# Side-chain replacements in a nanobody against yeast YDL144C

The target is the uncharacterized *Saccharomyces cerevisiae* protein YDL144C.

Target sequence: MSRILVIGAGGVGVITALSLWLKKESDVSLVVRSDYDRVLKHGYTIESCDYGRLEGWRPHHIYSSVEDAASAADNQGYNYIVVTTKNIIDGPVNSRVSNIIRPVLEKNKELHGPQLTTHILLVQNGIDIEKEIWAEFPREQYRYTVLSGIQLIGSTKIGSGHISQVGQDHLSCGAFDPQDAAAIQAANDFVRMYSNEGQNFVEFDPRVRYSRWKKLLYNAAINTSTALVGLDVPRCLEFGVNKKSTEIEVFHPAMREIIAIAASEGIIIEEEFITMFTEITRKKVFKPSMCVDCEKGQLMELEVILGNPIRIAKRNGVATPTLSILYNLLVLVQAKLKERKGLLKFDEKTATLVDE

Starting nanobody: EVQLVESGGGLVKPGGSLRLSCAASGFTFSSYAAAWFRQAPGKEREFVSAISSGGRTVYADSVKGRFTISRDNAKNSLYLQMNSLRAEDTAVYYCAAKYPKTYNWGEYDYWGQGTLVTVSS

Computed backbone of the complex, before any changes:
């Protein structure tokens, strides 16, 4: 029975833990931060279009921190670390994925040495998200694989211990390195452990980089635009000049720029996906995740969704006029959020940034 | 020994046409994505167009509608048909190929030496 640690207890993380728990093939642990005491005492209330209504639900184990999960007296090592937190690489250093997972990797190494390979599944948006893991954990010192989870799900924490899932759970899981046989096996095993026939849709992804660049068409064009203006997708489309300018002058150009950047990296994405992604939420009156994060006063996944593609474009000589405008305006929105959180300080007497 | 060799560059008047070729050898070209890049004097190399092993194409905005990328896998060859040429198309054009399953952070695996295209009155 695989021991799985899910890190992040937002809408995605809780549903991930629930799906694994329902399969009854895994020992499921969840790191629950701010809601820990509430969930310990009362469990979760979950309203799921896939799994129904649950009250008082908990996975097999809950912890208030990753450090507590790693140091638990009965911890026998985790086979999988599933990271569902937002990836804010321009945020606090202790929120970096490598720092979040380090206590578990160190404990697994202490308990098992080279006999346990730790499978790190990144269920996070964006591209180049695996680079930090490979940079921070040399393979001569650690035994691990890095897996990609692309989850298309409409799941939100709507209150302390309360999860609402209105969009069907679709998970694509694969290996970032398609030549790593151990990673491929671990991804296929995770697909089996996650699958609940008739209740969710989960598949092995043999082309992780293609899939992440493809999803980026939506994230880099639509998540970013809606976050900037605070509107759902139908409103963005209907409020445009002649009901057309948003898609013609913003969404489509941004998506074409992503397609060109991906092609400059050897990843060819079909232009038909521009229309598909423009239409997929045209009639869905709810806000994409970046817009929701911004409205909650939370930092956005700006660098992995826009910053990383723009840096690639600069290296490869791809013009990004639309993406660059979106990025630079959202940098200001991100700075506003950081200032409100005390992560950035502006001196109004000198009109300058106070650098610590 | 892997080689990509460009040909077909030259001098052409604005509004004219040229067809570039790239001959591939030493690897199974039909399994690779292929691309054209260009570099004008004093400028950085820039992406022009790419084609998948299955024939799907992508173009930079500056060349869309004027340039057509194609491949002939039986001849291990990549082509770029350039129509309605402009002075700003003047550059050295490079052929590149990438095996889509190679995890190398998106860089193309093989590059040619380039062929000069000059668009001038």
């Amino acid at each position: 029975m695989s021991r799985i640690l899910v890190i992040g207890a937002g809408g995605v993380g809780v549903i991930t833990a629930l799906s694994l728990w329902l399969k009854k093939e895994s020992d499921v642990s969840l790191v629950v931060r701010s809601d820990y005491d509430r969930v310990l005492k009362h469990g979760y209330t979950i309203e799921s279009c896939d799994y129904g209504r649950l009250e008082g639900w908990r996975p097999h184990h809950i912890y208030s921190s990753v450090e507590d999960a790693a140091s638990a007296a009965d911890n026998q090592g985790y086979n999988y670390i599933v990271v569902t937190t937002k990836n804010i690489i321009d945020g606090p250093v202790n929120s970096r994925v490598s720092n979040i997972i380090r206590p578990v990797l160190e404990k697994n190494k202490e308990l098992h040495g080279p006999q346990l390979t730790t499978h790190i599944l990144l269920v996070q948006n964006g591209i180049d998200i695996e680079k930090e893991i490979w940079a921070e954990f040399p393979r001569e010192q650690y035994r691990y694989t890095v897996l990609s989870g692309i989850q298309l799900i409409g799941s939100t924490k709507i209150g302390s211990g309360h999860i609402s899932q209105v969009g069907q759970d679709h998970l694509s899981c694969g290996a970032f390195d398609p030549q790593d046989a151990a990673a491929i096996q671990a991804a296929n095993d995770f697909v089996r452990m996650y699958s609940n026939e008739g209740q969710n849709f989960v598949e092995f992804d043999p082309r992780v980089r293609y899939s992440r660049w493809k999803k980026l068409l939506y994230n880099a064009a639509i998540n970013t635009s809606t976050a900037l203006v605070g509107l759902d997708v139908p409103r963005c489309l209907e409020f445009g000049v002649n009901k057309k300018s948003t898609e013609i002058e913003v969404f489509h150009p941004a998506m074409r720029e992503i397609i060109a950047i991906a092609a400059s990296e050897g990843i060819i994405i079909e232009e038909e996906f521009i229309t598909m992604f423009t239409e997929i939420t045209r009639k869905k009156v709810f806000k994409p995740s970046m817009c929701v994060d911004c409205e909650k006063g939370q930092l956005m996944e700006l660098e992995v969704i826009l910053g990383n593609p723009i840096r690639i474009a600069k290296r490869n000589g791809v013009a990004t006029p639309t993406l660059s405008i979106l990025y630079n305006l959202l940098v200001l929105v991100q700075a506003k959020l950081k200032e409100r959180k005390g992560l950035l300080k502006f001196d109004e007497k000198t009109a300058t940034l106070v650098d610590e | 020994e892997v080689q990509l060799v460009e040909s077909g560059g030259g001098l052409v008047k604005p509004g004219g046409s040229l067809r570039l070729s790239c001959a591939a050898s030493g690897f199974t070209f039909s399994s690779y994505a292929a691309a054209w890049f260009r570099q004008a004097p004093g400028k950085e190399r820039e992406f022009v167009s790419a084609i998948s092993s299955g024939g799907r194409t992508v173009y930079a905005d500056s060349v869309k509608g004027r340039f057509t990328i194609s491949r002939d896998n039986a001849k291990n060859s990549l082509y770029l048909q350039m129509n309605s040429l402009r002075a700003e198309d003047t550059a050295v054009y490079y052929c590149a190929a990438k095996y889509p399953k190679t995890y190398n952070w998106g860089e193309y695996d093989y590059w040619g030496q380039g062929t000069l295209v000059t668009v001038s009155s």

All structures and outcomes here are computed predictions, untested by experiment. Residues are numbered sequentially along each chain, not by an antibody scheme.

## The site

Much of the site runs from target I259 to E272, through two helical stretches and their connecting loop. Nanobody F37 and F47 (framework), S52 and V58 (CDR2) and Y108 (CDR3) cover this surface, while R56 forms a salt bridge with target E272. Nanobody Y103 reaches a second patch, made of target E130, W134, F176, D177, P178 and R209.

Each mutant is built on and compared with the current lead, initially the starting nanobody.

## Mutant 1: S52M, R56K, V58M, G106Y

Together, S52M, R56K, V58M and G106Y are expected to reduce affinity greatly. In the lead, the three CDR2 residues meet the target around I268, E270 and E272, and G106 grazes target R209 and E265. Larger side chains might crowd these surfaces, but the mutant cannot be placed reliably, so the cause is unknown. The starting design stays.

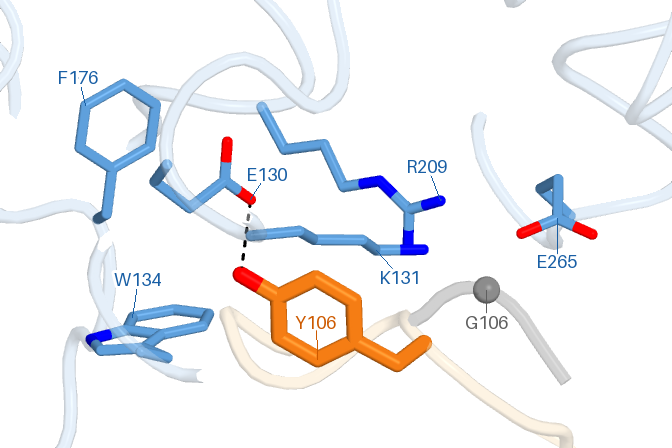
G106Y near target R209 and E265, with the old residue gray, the new one orange and target residues blue. These views use one predicted model apiece and draw its polar contacts as dashes; the description keeps to bonds found in a majority of the models.

## Mutant 2: A33H, R56Y, V58L, Y103F

Combining A33H, R56Y, V58L and Y103F is expected to reduce affinity sharply, and the set is dropped. Phenylalanine lacks the hydroxyl of nanobody Y103, which hydrogen-bonds to target E130. That loss may matter, but with four replacements and no dependable model of the complex, none can be singled out.

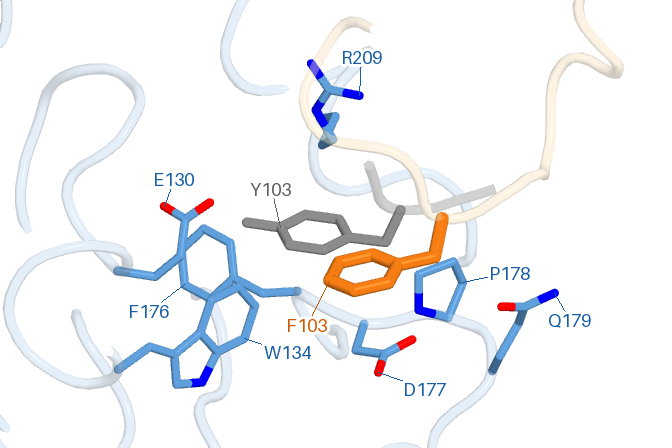
Y103F among target E130, W134, F176 and P178.

## Mutant 3: K101Y, E107Q

The CDR3 pair K101Y and E107Q is expected to reduce affinity. Position 101 trades slight contact with target P178 and Q179 for packing against R207, and position 107 shifts from the edge of target E265 toward R315 and N316. Nanobody Y103 also loses its packing against target W134, which may outweigh the new contact. The lead is unchanged.

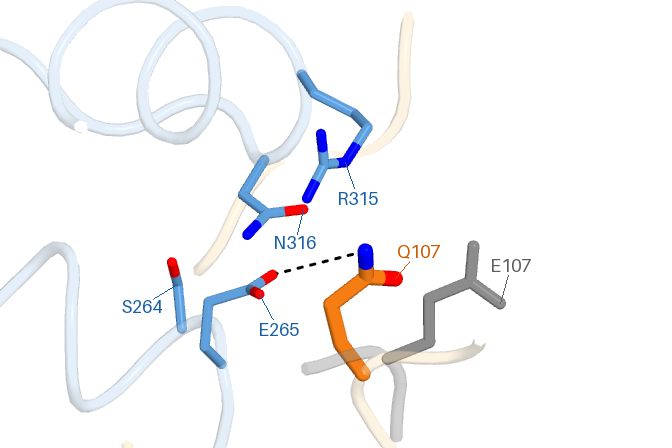
E107Q with target S264, E265, R315 and N316.

## Mutant 4: N104D, E107Q

N104D with E107Q is expected to reduce affinity, so the starting design remains the lead. Nanobody N104 has no lasting contact, whereas D104 makes a salt bridge and a backbone hydrogen bond with target R209, and Q107 rests against target N316. These apparently favorable contacts do not explain the result.

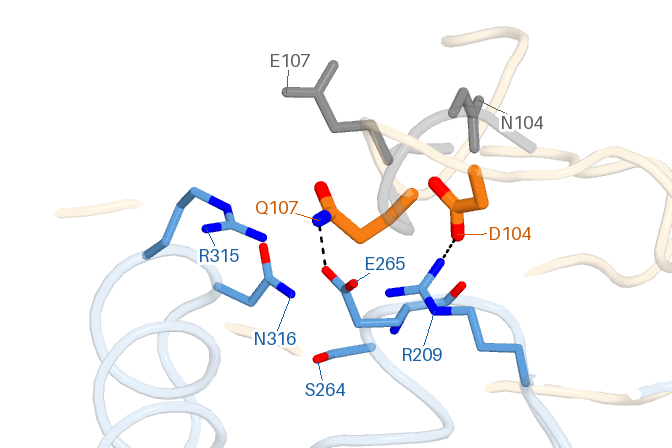
E107Q and N104D with target R209, E265 and N316.

## Mutant 5: S31D, Y99T, N104L, E107Q, Y108W

S31D, Y99T, N104L, E107Q and Y108W are jointly expected to enhance affinity slightly. Nanobody Y108 hydrogen-bonds to the backbone of target A263. W108 bonds to the backbone of target S264 instead, and packs against that residue as well as E265 and G266. The other four positions make little or no contact, so the broader ring is a plausible contributor, though it is not tested alone. All five replacements enter the lead.

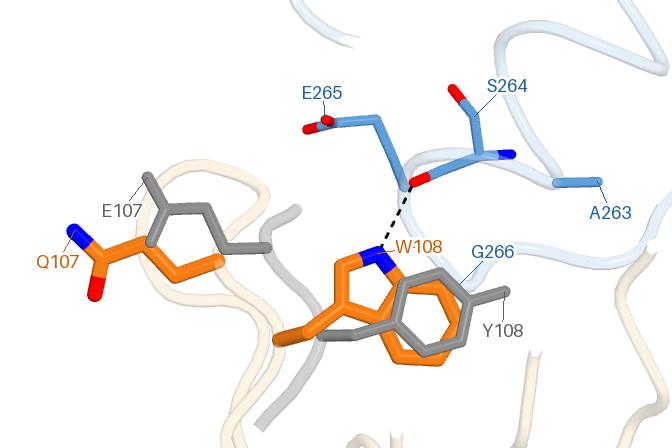
Y108W and E107Q beside target A263, S264, E265 and G266.

## Mutant 6: D61E, T99N, L104K

The set D61E, T99N and L104K is expected to enhance affinity greatly and becomes the current lead. Positions 61 and 99 have no stable target contact before or after, and lysine 104, like leucine, only brushes target R209. Elsewhere, nanobody Y103 gains a hydrogen bond to target W134. CDR3 may be seated better, but the replaced residues' own contacts do not account for so large a gain.

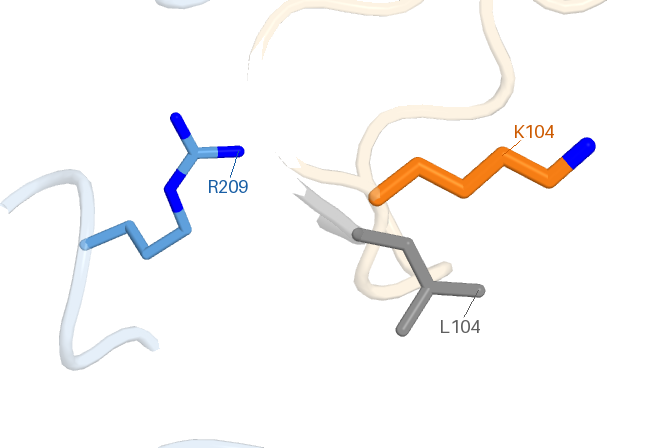
L104K beside target R209.

## Mutant 7: W105Y

W105Y is expected to leave affinity about the same and is not kept. Either ring lies against target K131 and W134, which may be what this position mainly supplies. The tryptophan's hydrogen bond to target E130 disappears, and nanobody Y103 loses its bond to target W134 and its packing against F176 and D177, at little apparent cost.

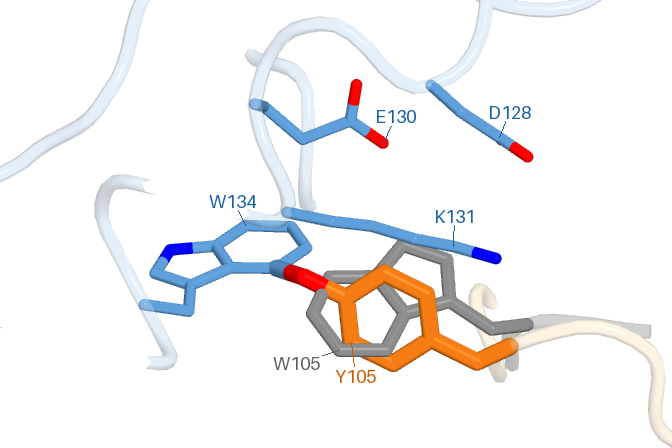
W105Y with target D128, E130, K131 and W134.

## Mutant 8: K104P

On its own, K104P is expected to reduce affinity, so lysine stays. The light contact between position 104 and target R209 disappears, and nanobody W105 now leans on that arginine. Proline restricts the backbone and has no amide hydrogen, so the cost may lie in the shape of CDR3.

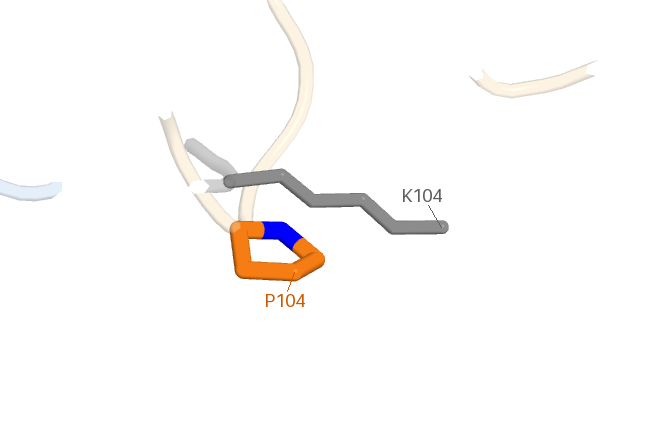
K104P, with no target residue close enough to draw.

## Mutant 9: A60V

The framework replacement A60V is expected to have little effect on affinity. Neither side chain holds a target contact. Elsewhere, nanobody Y103 exchanges hydrogen bonds to target E130 and W134 for one to E265, nanobody K98 gains packing against target E265, and nanobody F37 leaves target S264. These shifts may offset one another. Alanine is retained.

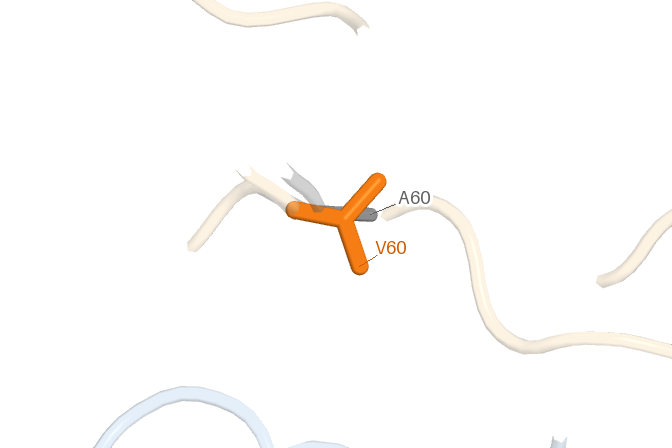
A60V, with no target residue within drawing range.

## Mutant 10: A33V, G54E

A33V and G54E together are expected to enhance affinity, and both join the lead. In CDR1, A33 scarcely reaches target G266, while valine sits against both G266 and I268. A small branched hydrocarbon suits a surface of glycine backbone and isoleucine. Position 54 makes no persistent contact either way, so valine is the likelier contributor, although the two are not separated.

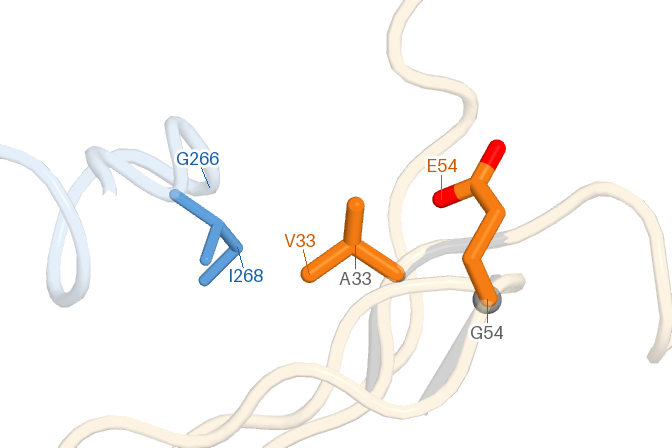
A33V and G54E with target G266 and I268.

## Mutant 11: R56Y

With R56Y, affinity is expected to hold roughly steady. In the current lead, R56 forms salt bridges with target E270 and E272. Tyrosine gives these up but still lies against E270, suggesting that the charge pairing adds little net benefit. Arginine stays.

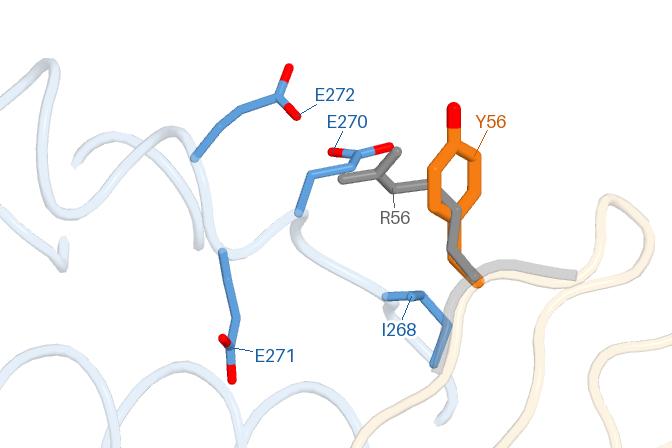
R56Y near target I268, E270, E271 and E272.

## Mutant 12: D31S, A60V, E61D

D31S, A60V and E61D are expected to leave affinity essentially unchanged and are not adopted. None of these positions engages the target steadily, although nanobody F47 loses a backbone hydrogen bond to target G317. Two replacements restore starting residues, which suggests that S31D and D61E contribute little to the earlier gains.

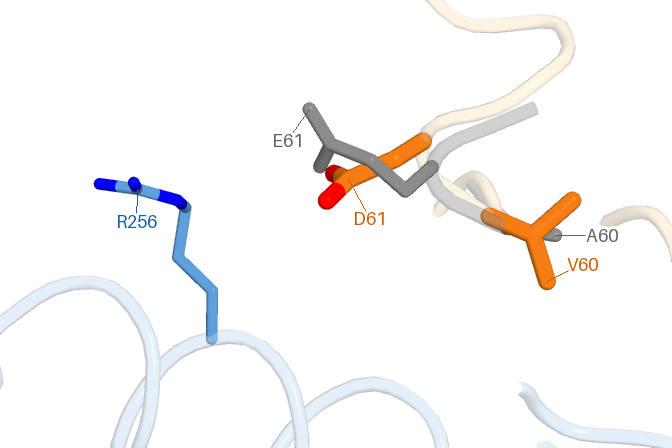
E61D and A60V with target R256.

## Mutant 13: D31S, E61D, K64R

Combining D31S, E61D and K64R is expected to make no real difference to affinity. Positions 31 and 61 still lack stable contacts. The lead's K64 sits near the like charge of target R256, whereas R64 forms a salt bridge with target E271. Such a pair may gain little if water competes for both charges. The lead stands.

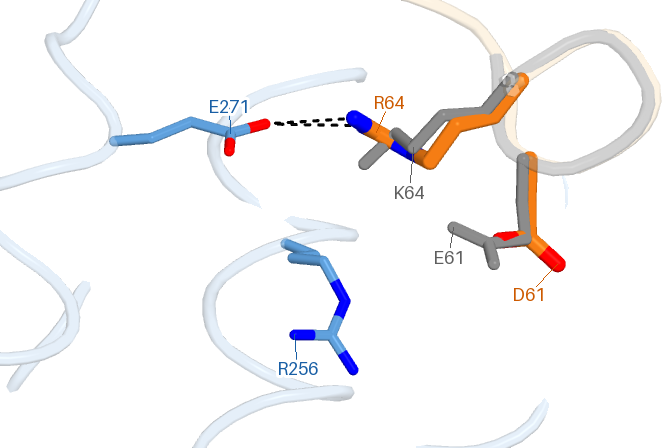
K64R and E61D with target R256 and E271.

## Mutant 14: W105Y

On the lead now carrying V33 and E54, W105Y is expected to keep affinity about level. Tyrosine preserves the packing against target K131 and W134, adds contact with D128 and E130, and hydrogen-bonds to E130 and the K131 backbone. The shared aromatic packing again seems to matter more than the polar contacts. Tryptophan is retained.

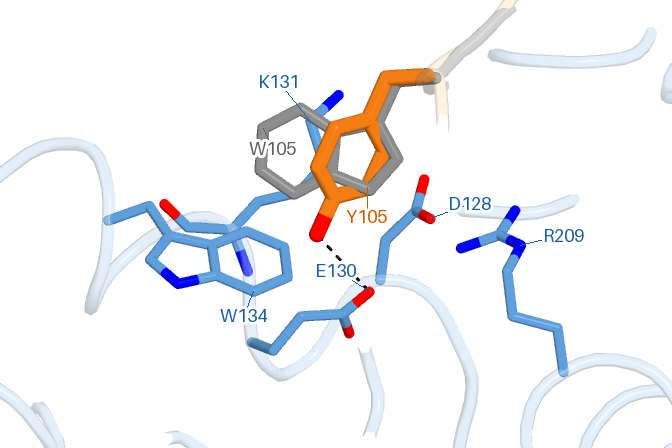
W105Y among target D128, E130, K131, W134 and R209.

## The resulting design

The best design is mutant 10, which carries S31D, A33V, G54E, D61E, Y99N, N104K, E107Q and Y108W. Together these are expected to enhance affinity greatly over the start, and the interface is modelled with confidence.

Final nanobody: EVQLVESGGGLVKPGGSLRLSCAASGFTFSDYVAAWFRQAPGKEREFVSAISSEGRTVYAESVKGRFTISRDNAKNSLYLQMNSLRAEDTAVYYCAAKNPKTYKWGQWDYWGQGTLVTVSS

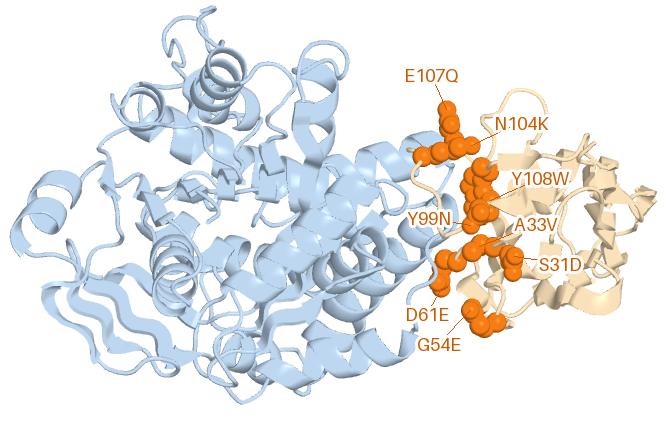
The whole final complex, with the target pale blue, the nanobody pale orange and side chains that differ from the start as orange spheres.

## What this target wants

The predictions favor nonpolar packing over target A263 to I268, supplied by nanobody F37, F47 and V58, with a small branched residue at 33 and a broad aromatic at 108. The last two preferences are inferred from combined replacements. At the patch around target W134, the favored design keeps nanobody Y103 and an aromatic at 105, where tryptophan and tyrosine do about equally well. Lysine fits at 104, making a backbone hydrogen bond to target R209 in the final model.

The predictions disfavor proline at 104, pairing E107Q with K101Y or N104D, and both sets that alter CDR2 contacts alongside G106 or Y103. Salt bridges are a poor guide here: removing them at 56 or adding one at 64 barely moves predicted affinity.